# A nanobody against a Gemmatimonadota acylphosphatase

The surface this nanobody covered on its target, an acylphosphatase from Gemmatimonadota, comprised a glycine-rich loop, the helix that follows it, a second loop nearby and the end of the chain. Every structure and outcome here was computed, with no experimental measurement behind it.

Target sequence: MESIHIEIRGRVQGVGFRWFVVEKAEELSLAGWVRNTSHGSVEIAAAGQRDALERFEAAMKPGPRGARVEEVRRLAAITPDSLPARFEIVR

Starting nanobody: QVQLAESGGGLVQPGGSLRLSCSASGGRIEFKYVGWYRQAPGKQRELVASIDDDGDPITNYADSVKGRFTISRDNVEKRVYLEMNNLKPEDTAVYYCNARRRGSEYWGQGTQVTVSS

Backbone model:
Amino acid sequence: MESIHIEIRGRVQGVGFRWFVVEKAEELSLAGWVRNTSHGSVEIAAAGQRDALERFEAAMKPGPRGARVEEVRRLAAITPDSLPARFEIVR
Amino acid sequence: QVQLAESGGGLVQPGGSLRLSCSASGGRIEFKYVGWYRQAPGKQRELVASIDDDGDPITNYADSVKGRFTISRDNVEKRVYLEMNNLKPEDTAVYYCNARRRGSEYWGQGTQVTVSS
């Protein structure tokens, strides 16, 4: 089990991004969470199989219809076992 | 089964106004994300206005409609509106209501808006 921890910048809040993330994470059987940051970005932590995480991260580049993703940044590593098993939206 | 329905489209002169409405059939269903999209002939469907609400609503507008369009929600009737003012010929398109909740996305059938002198 591996993990990713990323921040997505652009026109990404208010466009259904968090709900899109939950949909993709559930399709790929990923644990983790997503949130809106106070700086206008979307932050994601996810854990699962390597191939599932690669497909998940690739889906974040286009994002949902209505989003404009300008940058995807890697953040500090998170231990996979610390992430919620049911993927959730957090504050 | 949830179905979305748009209404309020039509033909209007430049500078005119329209109010689009979107509602769900099959019961009172609360959506966390609702958006209006539009598609002109030969173009991709694009975001017009949206509300993304997890208890702290965030709205978004396409740059081309800022100051002219307003999205709003009636939480009692579970309806979403798009108030369109100062309409221009480039606003001519089919307008679609889109909604999301956990694990599901829904689209309406669309309503035509035509802005022509």

Residues are numbered sequentially along each chain, without an antibody numbering scheme. Every swap was made in the binder, and each variant was compared with the reference, the best design up to that point.

## 1. R100Y

Binding with R100Y was predicted to hold, and the starting design remained the reference. The binder's Arg100, in CDR3, had rested against the target's Trp19 and Phe20 and formed a salt bridge with Glu23. Tyrosine kept both aromatic contacts without the bridge. Elsewhere, binder Tyr33 reached Trp19, while three hydrogen bonds to the target's backbone disappeared. Aromatic packing may have made up for those losses.

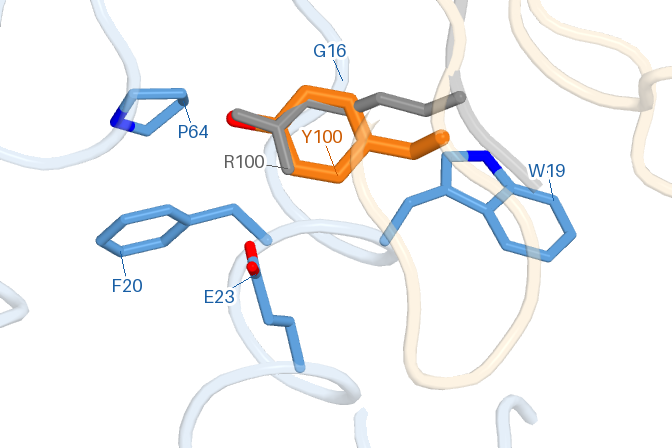
R100Y near Trp19, Phe20 and Glu23, with the old side chain gray, the new one orange and the target's residues blue. Each close-up shows one of several predicted models, with close polar atoms joined by dashes; the discussion ignores those that don't recur across predictions.

## 2. D54E

With D54E in place, the binder underperformed the reference in the prediction. Asp54, in CDR2, had formed salt bridges with the target's Arg18 and Arg91. Glutamate offers the same charge on a longer side chain, yet the variant had no reliable placement on the target. Length may therefore have mattered here as well as charge.

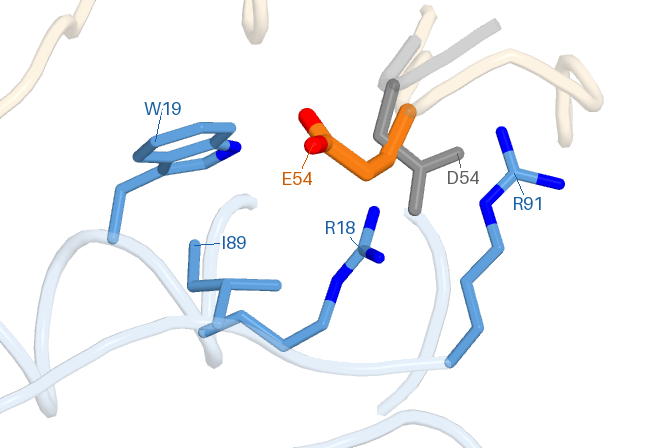
D54E beside the target's Arg18, Trp19, Ile89 and Arg91.

## 3. D52Q+R102K

Versus the reference, D52Q+R102K was predicted to bind far worse. Asp52, in CDR2, had touched the target's Gly14, hydrogen-bonded to the Gly16 backbone and Trp19, and paired with Arg18. Arg102, in CDR3, had bridged to target Glu26 and bonded to the Phe87 backbone. Glutamine removed a charge and lysine offered fewer hydrogen-bond donors, but with both changed and the complex uncertain, the blame could not be divided.

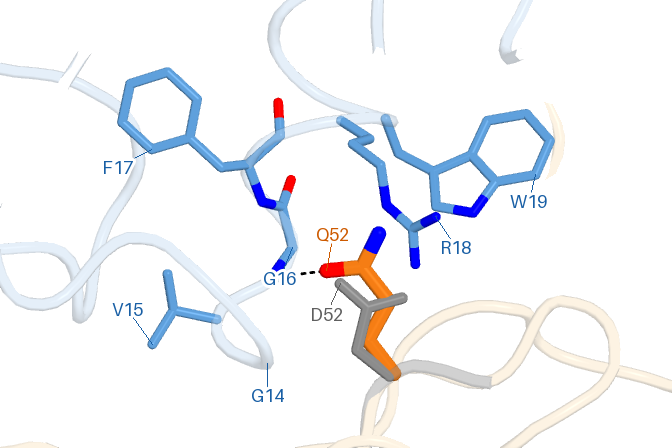
D52Q beside the target's Gly14 to Trp19.

## 4. Y33R+R100K

Y33R+R100K made the modelled binder far less sticky toward the target. Tyr33, in CDR1, had lain against the target's Val15 and Gly16, while Arg100 met Trp19, Phe20 and Glu23. No dependable complex emerged. Replacing a flat ring with a flexible cation near target Arg18 could have been costly, though the lysine may also have contributed.

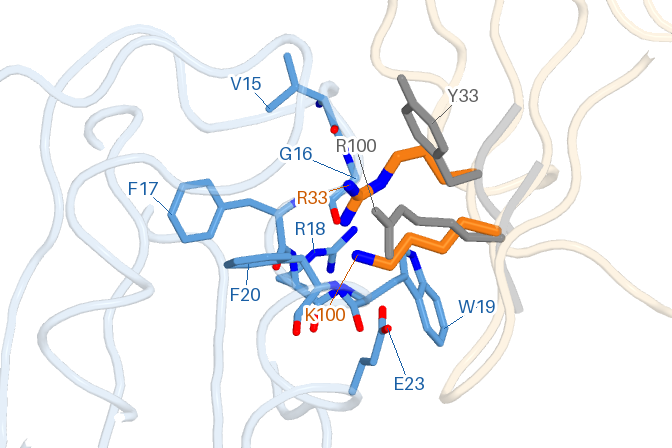
Y33R+R100K laid onto the earlier design's pose, near the target's Val15, Gly16, Trp19, Phe20 and Glu23.

## 5. I58N

For I58N, the model expected binding to rise, and this variant became the reference. Ile58, in CDR2, had packed against the target's Gly14, whereas asparagine only brushed Gln13, Gly14, Arg18 and Asn36.

The more telling change was at binder Asp52, which gave up its bond to Trp19 but now bonded to the backbone of Gly14 and Val15 as well as Gly16. Binder Tyr37 and Asn60 each lost a backbone bond. A polar residue at 58 may have let Asp52 settle more fully into the target's loop.

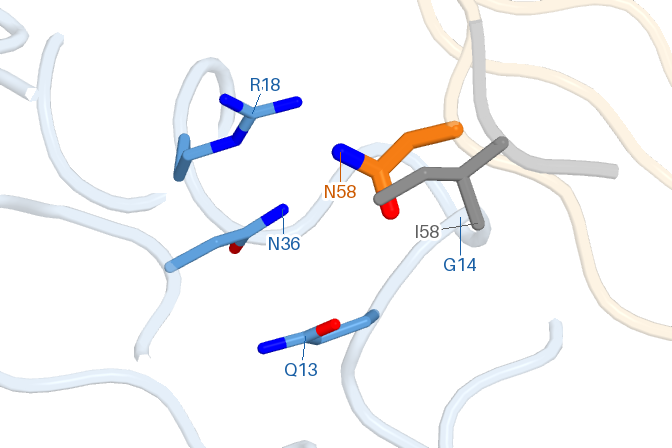
I58N near the target's Gln13, Gly14, Arg18 and Asn36.

## 6. S50P+D52N

The computed verdict on S50P+D52N was a severely impaired binder. In CDR2, Ser50 had hydrogen-bonded to the target's Gly14 backbone, next to Asp52 with its three backbone bonds and its bridge to Arg18. Proline has no hydroxyl and can distort a strand, while asparagine has aspartate's shape without its charge. Either could explain why the variant found no convincing position on the target.

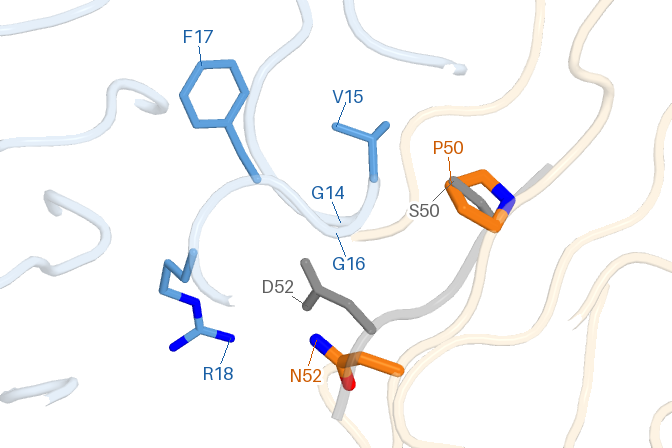
S50P+D52N beside the target's Gly14 to Arg18.

## 7. K32F

Binding with K32F was predicted to worsen sharply. Lys32, in CDR1, had leaned on the target's Trp19. An aromatic partner for tryptophan sounds reasonable, but the model could not place this variant with any certainty. Perhaps the site needed a flexible, positive side chain, since Trp19 lies one helical turn from the acidic Glu23.

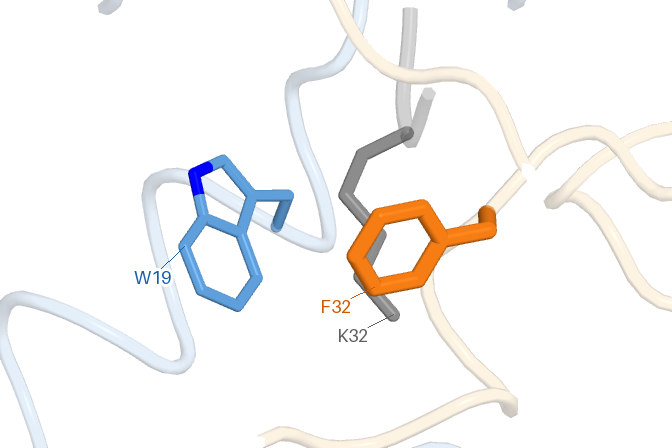
K32F next to the target's Trp19.

## 8. D54Q

With D54Q in place, the binder was expected to fall short of the reference. Asp54 had by now been packing and pairing with the target's Arg18. Glutamine lay against Trp19 and Ile89 instead, and neighboring binder Asp53 lost its backbone hydrogen bond to Trp19. As with glutamate, the longer side chain may have fitted poorly, this time with a charge lost too.

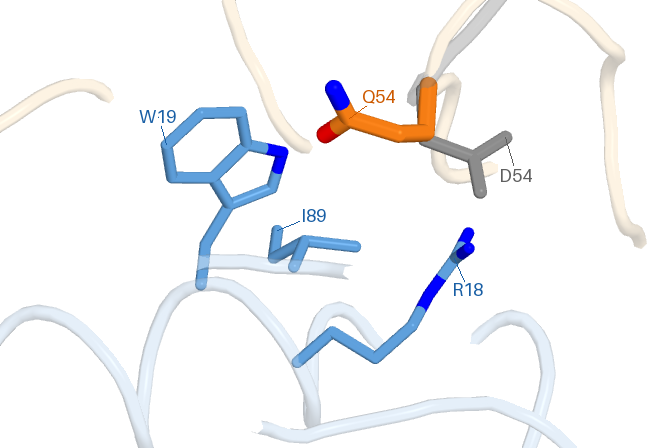
D54Q among the target's Arg18, Trp19 and Ile89.

## 9. K32R

Versus the reference, K32R bound better in the prediction, and it was carried forward alongside I58N. Arginine kept lysine's contact with the target's Trp19 and added a salt bridge to Glu23. Its longer reach and flat, charged tip probably let one side chain serve both residues on this face of the helix.

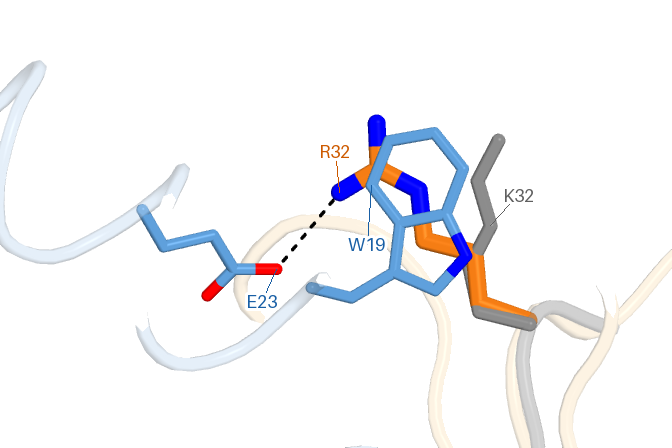
K32R with the target's Trp19 and Glu23.

## 10. Y33D+D52Y

Y33D+D52Y left the binder far less sticky toward the target, according to the model. Tyr33 had covered the target's Val15 and Gly16, and Asp52 had bonded along that same loop. The swaps exchanged ring and acid, and no trustworthy complex resulted. Overall composition was unchanged, which suggests that placement mattered, though neither swap could be singled out.

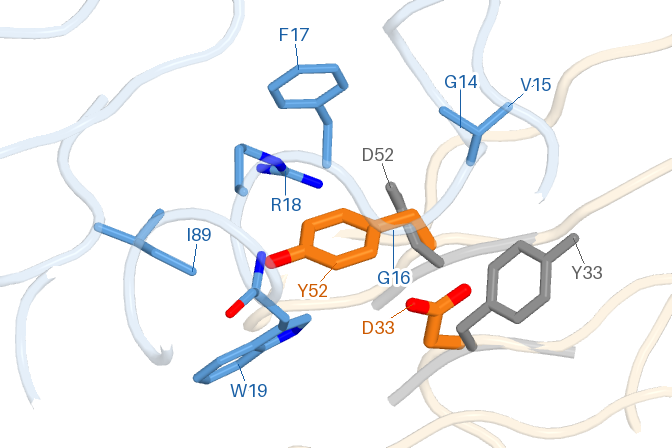
Y33D+D52Y laid onto the earlier design's pose, near the target's Gly14 to Trp19 and Ile89.

## 11. R100Q

For R100Q, the model expected binding to fall. In the current reference, Arg100 had a different job from its original one, hydrogen-bonding to the backbone of the target's Val15 and Arg65. Glutamine merely grazed Arg65 and was probably too short to span the two loops. Tyrosine had been tolerated earlier, but it was large enough to make contacts of its own, in a different arrangement.

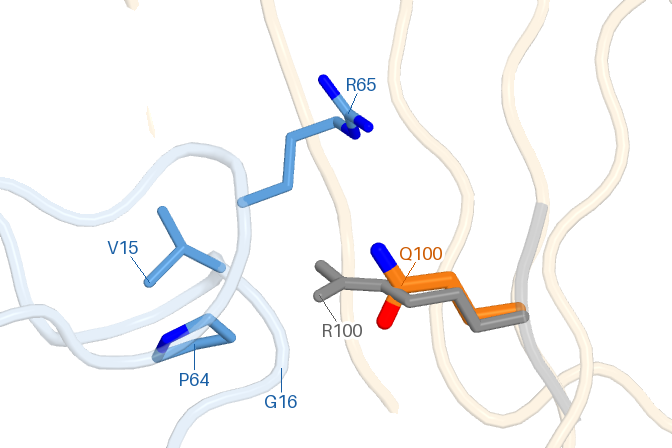
R100Q near the target's Val15, Gly16, Pro64 and Arg65.

## 12. R32I

The predicted verdict on R32I was an impaired binder. Isoleucine still touched the target's Trp19 but could not replace arginine's bridge to Glu23. Farther off, binder Arg100 gained packing against target Arg65 as binder Glu105 lost it. Together with the phenylalanine result, this suggested that hydrophobic contact alone was not enough at position 32.

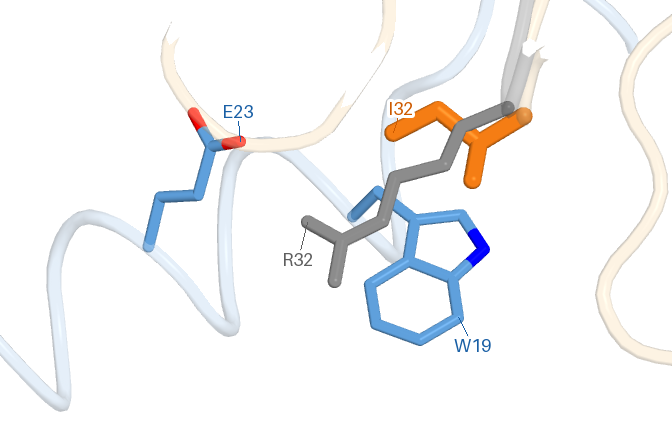
R32I with the target's Trp19 and Glu23.

## 13. D52S

Binding with D52S was predicted to worsen. Serine kept only a contact with the target's Gly14, losing aspartate's three backbone bonds and its bridge to Arg18. Binder Tyr37 and Asn60 regained their backbone bonds, evidently without making up the difference.

This variant isolated position 52. In acylphosphatases, the loop contacted here normally cradles phosphate, so a carboxylate plausibly suited its backbone NH groups and adjoining arginine.

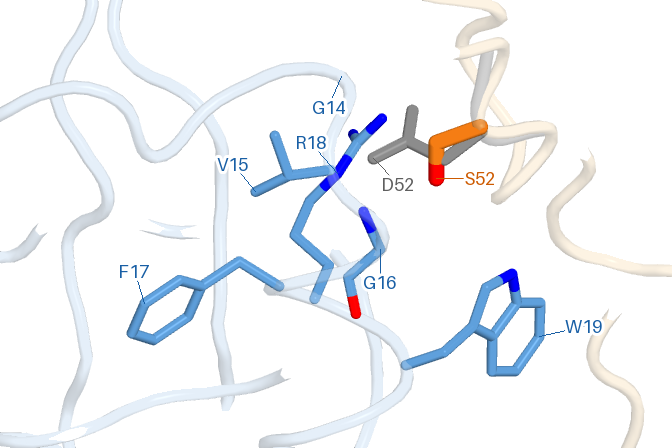
D52S beside the target's Gly14 to Trp19.

## 14. D56W+R100L

With D56W+R100L in place, the modelled binder fell far behind the reference. Asp56, in CDR2, had formed a salt bridge with the target's Arg91, and tryptophan kept only the packing there. Leucine at 100 made no lasting target contact, forfeiting the bonds to Val15 and Arg65. Polar links vanished at two sites, and either or both could have driven the decline.

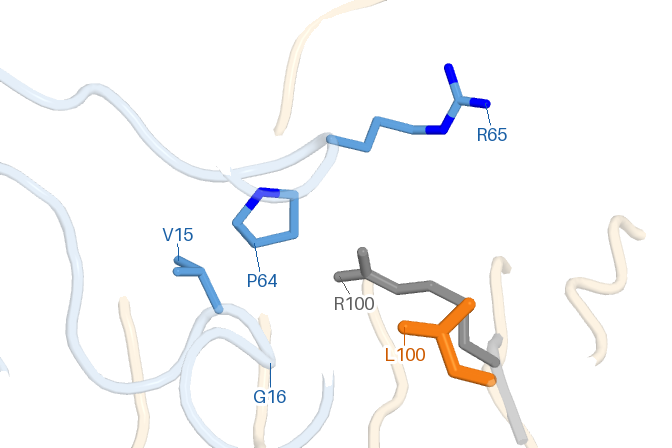
R100L near the target's Val15, Gly16, Pro64 and Arg65.

## 15. D54A+N58T

Versus the reference, D54A+N58T was computed to bind better, and it became the new reference, with Arg32 retained. Alanine at 54 gave up the bridge to the target's Arg18 but stayed against Trp19 and Ile89, and binder Asp56 took over the pairing with Arg18. Threonine at 58 rested on target Gln13 and Gly14, which asparagine had only skimmed.

The charge at 54 thus appeared dispensable when a neighbor could supply it. Neither swap was tried alone, so the credit belonged to the pair.

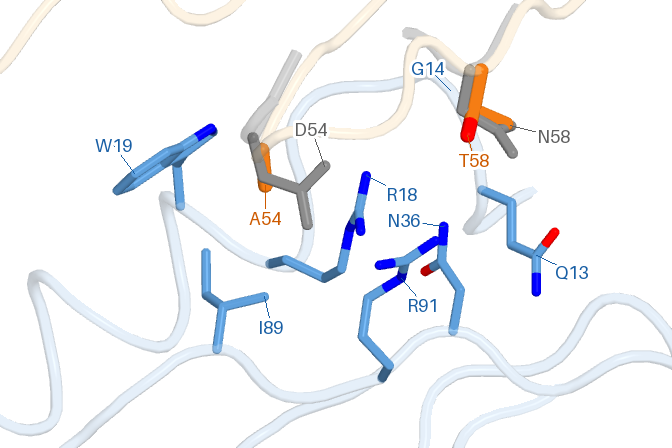
D54A+N58T near the target's Gln13, Gly14, Arg18, Trp19 and Ile89.

## 16. A54L

In the prediction, A54L rendered the binder far less sticky toward the target. Leucine kept alanine's contacts with target Trp19 and Ile89 and added Arg18. However, binder Asp53 lost its backbone bond to Trp19, and Asp56 switched from Arg18 to Arg91. The extra bulk probably displaced CDR2, in keeping with the results for glutamate and glutamine.

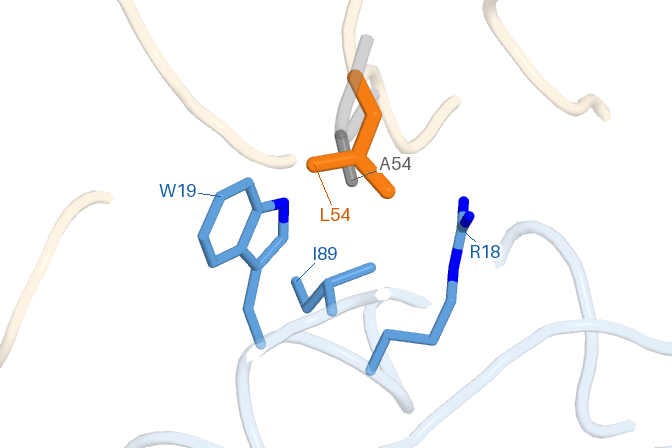
A54L among the target's Arg18, Trp19 and Ile89.

## 17. E105Y

For E105Y, the model expected binding to fall steeply. Glu105, in CDR3, had formed a salt bridge with the target's Arg65. Tyrosine packed against that residue and bonded to its backbone, but binder Arg100 lost both of its backbone bonds and turned to target Glu23. The glutamate may have offset the positive charge of Arg65, allowing Arg100 to sit close by.

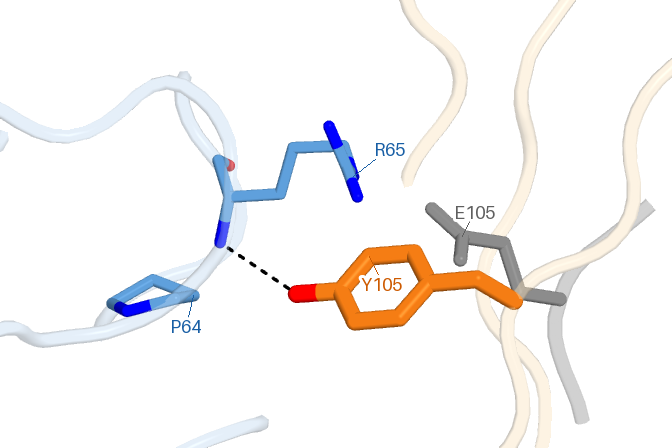
E105Y beside the target's Pro64 and Arg65.

## 18. I51V

The computed verdict on I51V was an equivalent binder, so the reference kept its isoleucine. Both side chains at this CDR2 position made only glancing contact with the target's Gly14. Binder Asn60 gained a bond to the Gln13 backbone, while Tyr33 lost contact with Gly16. Trimming one carbon from so peripheral a residue apparently mattered little.

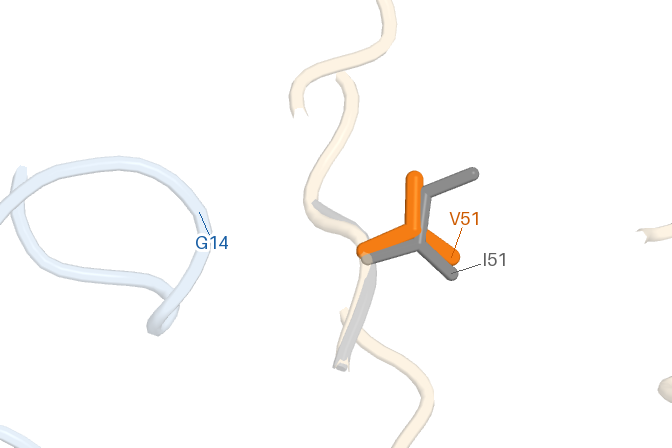
I51V near the target's Gly14.

## 19. S50I

Binding with S50I was predicted to worsen greatly. Ser50 had hydrogen-bonded to the target's Gly14 backbone, which isoleucine's side chain cannot do, and the variant had no well-defined place on the target. A branched hydrocarbon probably also crowded this close approach. The earlier proline variant had likewise lacked the hydroxyl, though it carried a second swap.

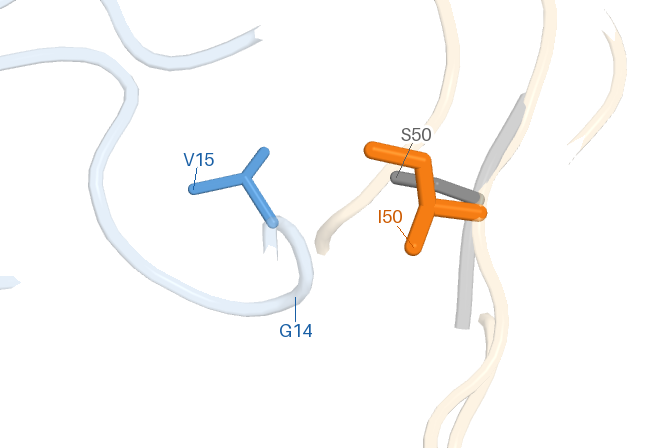
S50I laid onto the earlier design's pose, beside the target's Gly14 and Val15.

## The best design and what the target wanted

The best design came from variant 15 and differed from the start by K32R+D54A+I58T. It was predicted to bind far better than the starting nanobody, with a confidently modelled interface.

Final nanobody: QVQLAESGGGLVQPGGSLRLSCSASGGRIEFRYVGWYRQAPGKQRELVASIDDAGDPTTNYADSVKGRFTISRDNVEKRVYLEMNNLKPEDTAVYYCNARRRGSEYWGQGTQVTVSS

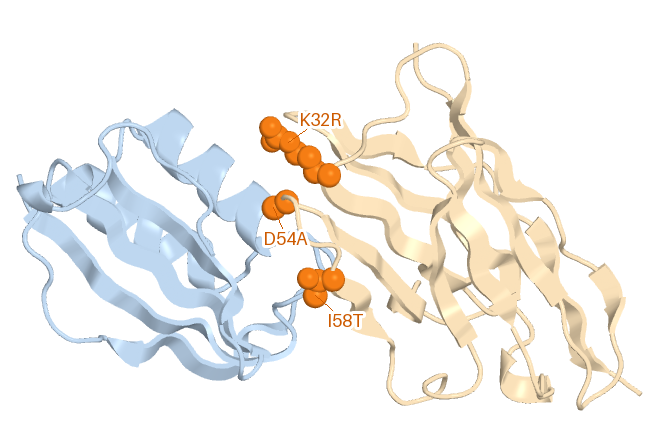
The whole final complex, with the target pale blue, the binder pale orange and the side chains that differ from the start as orange spheres.

At the target's Gly14 to Gly16 loop, the predictions favored compact polar side chains: aspartate at binder position 52, bonding to the backbone and pairing with Arg18, and serine at 50. Asparagine was preferred to isoleucine at 58, and threonine served there in the best design. Binder Tyr33 covered Val15 and Gly16, although it was never changed alone.

Along the target's helix, they favored arginine at 32 to reach both Trp19 and Glu23, and a small residue at 54, with binder Asp56 available for Arg18. Binder Arg102 paired with Glu26 but was not tested by itself. At the target's Arg65, they favored glutamate at 105 together with arginine at 100, supported by packing from the framework's Tyr37 and Trp107.

The changes to avoid, by these predictions, were hydrophobic residues at 32 or 50, anything longer or bulkier than aspartate at 54, a short reach at 100, and loss of the acid at 52 or 105.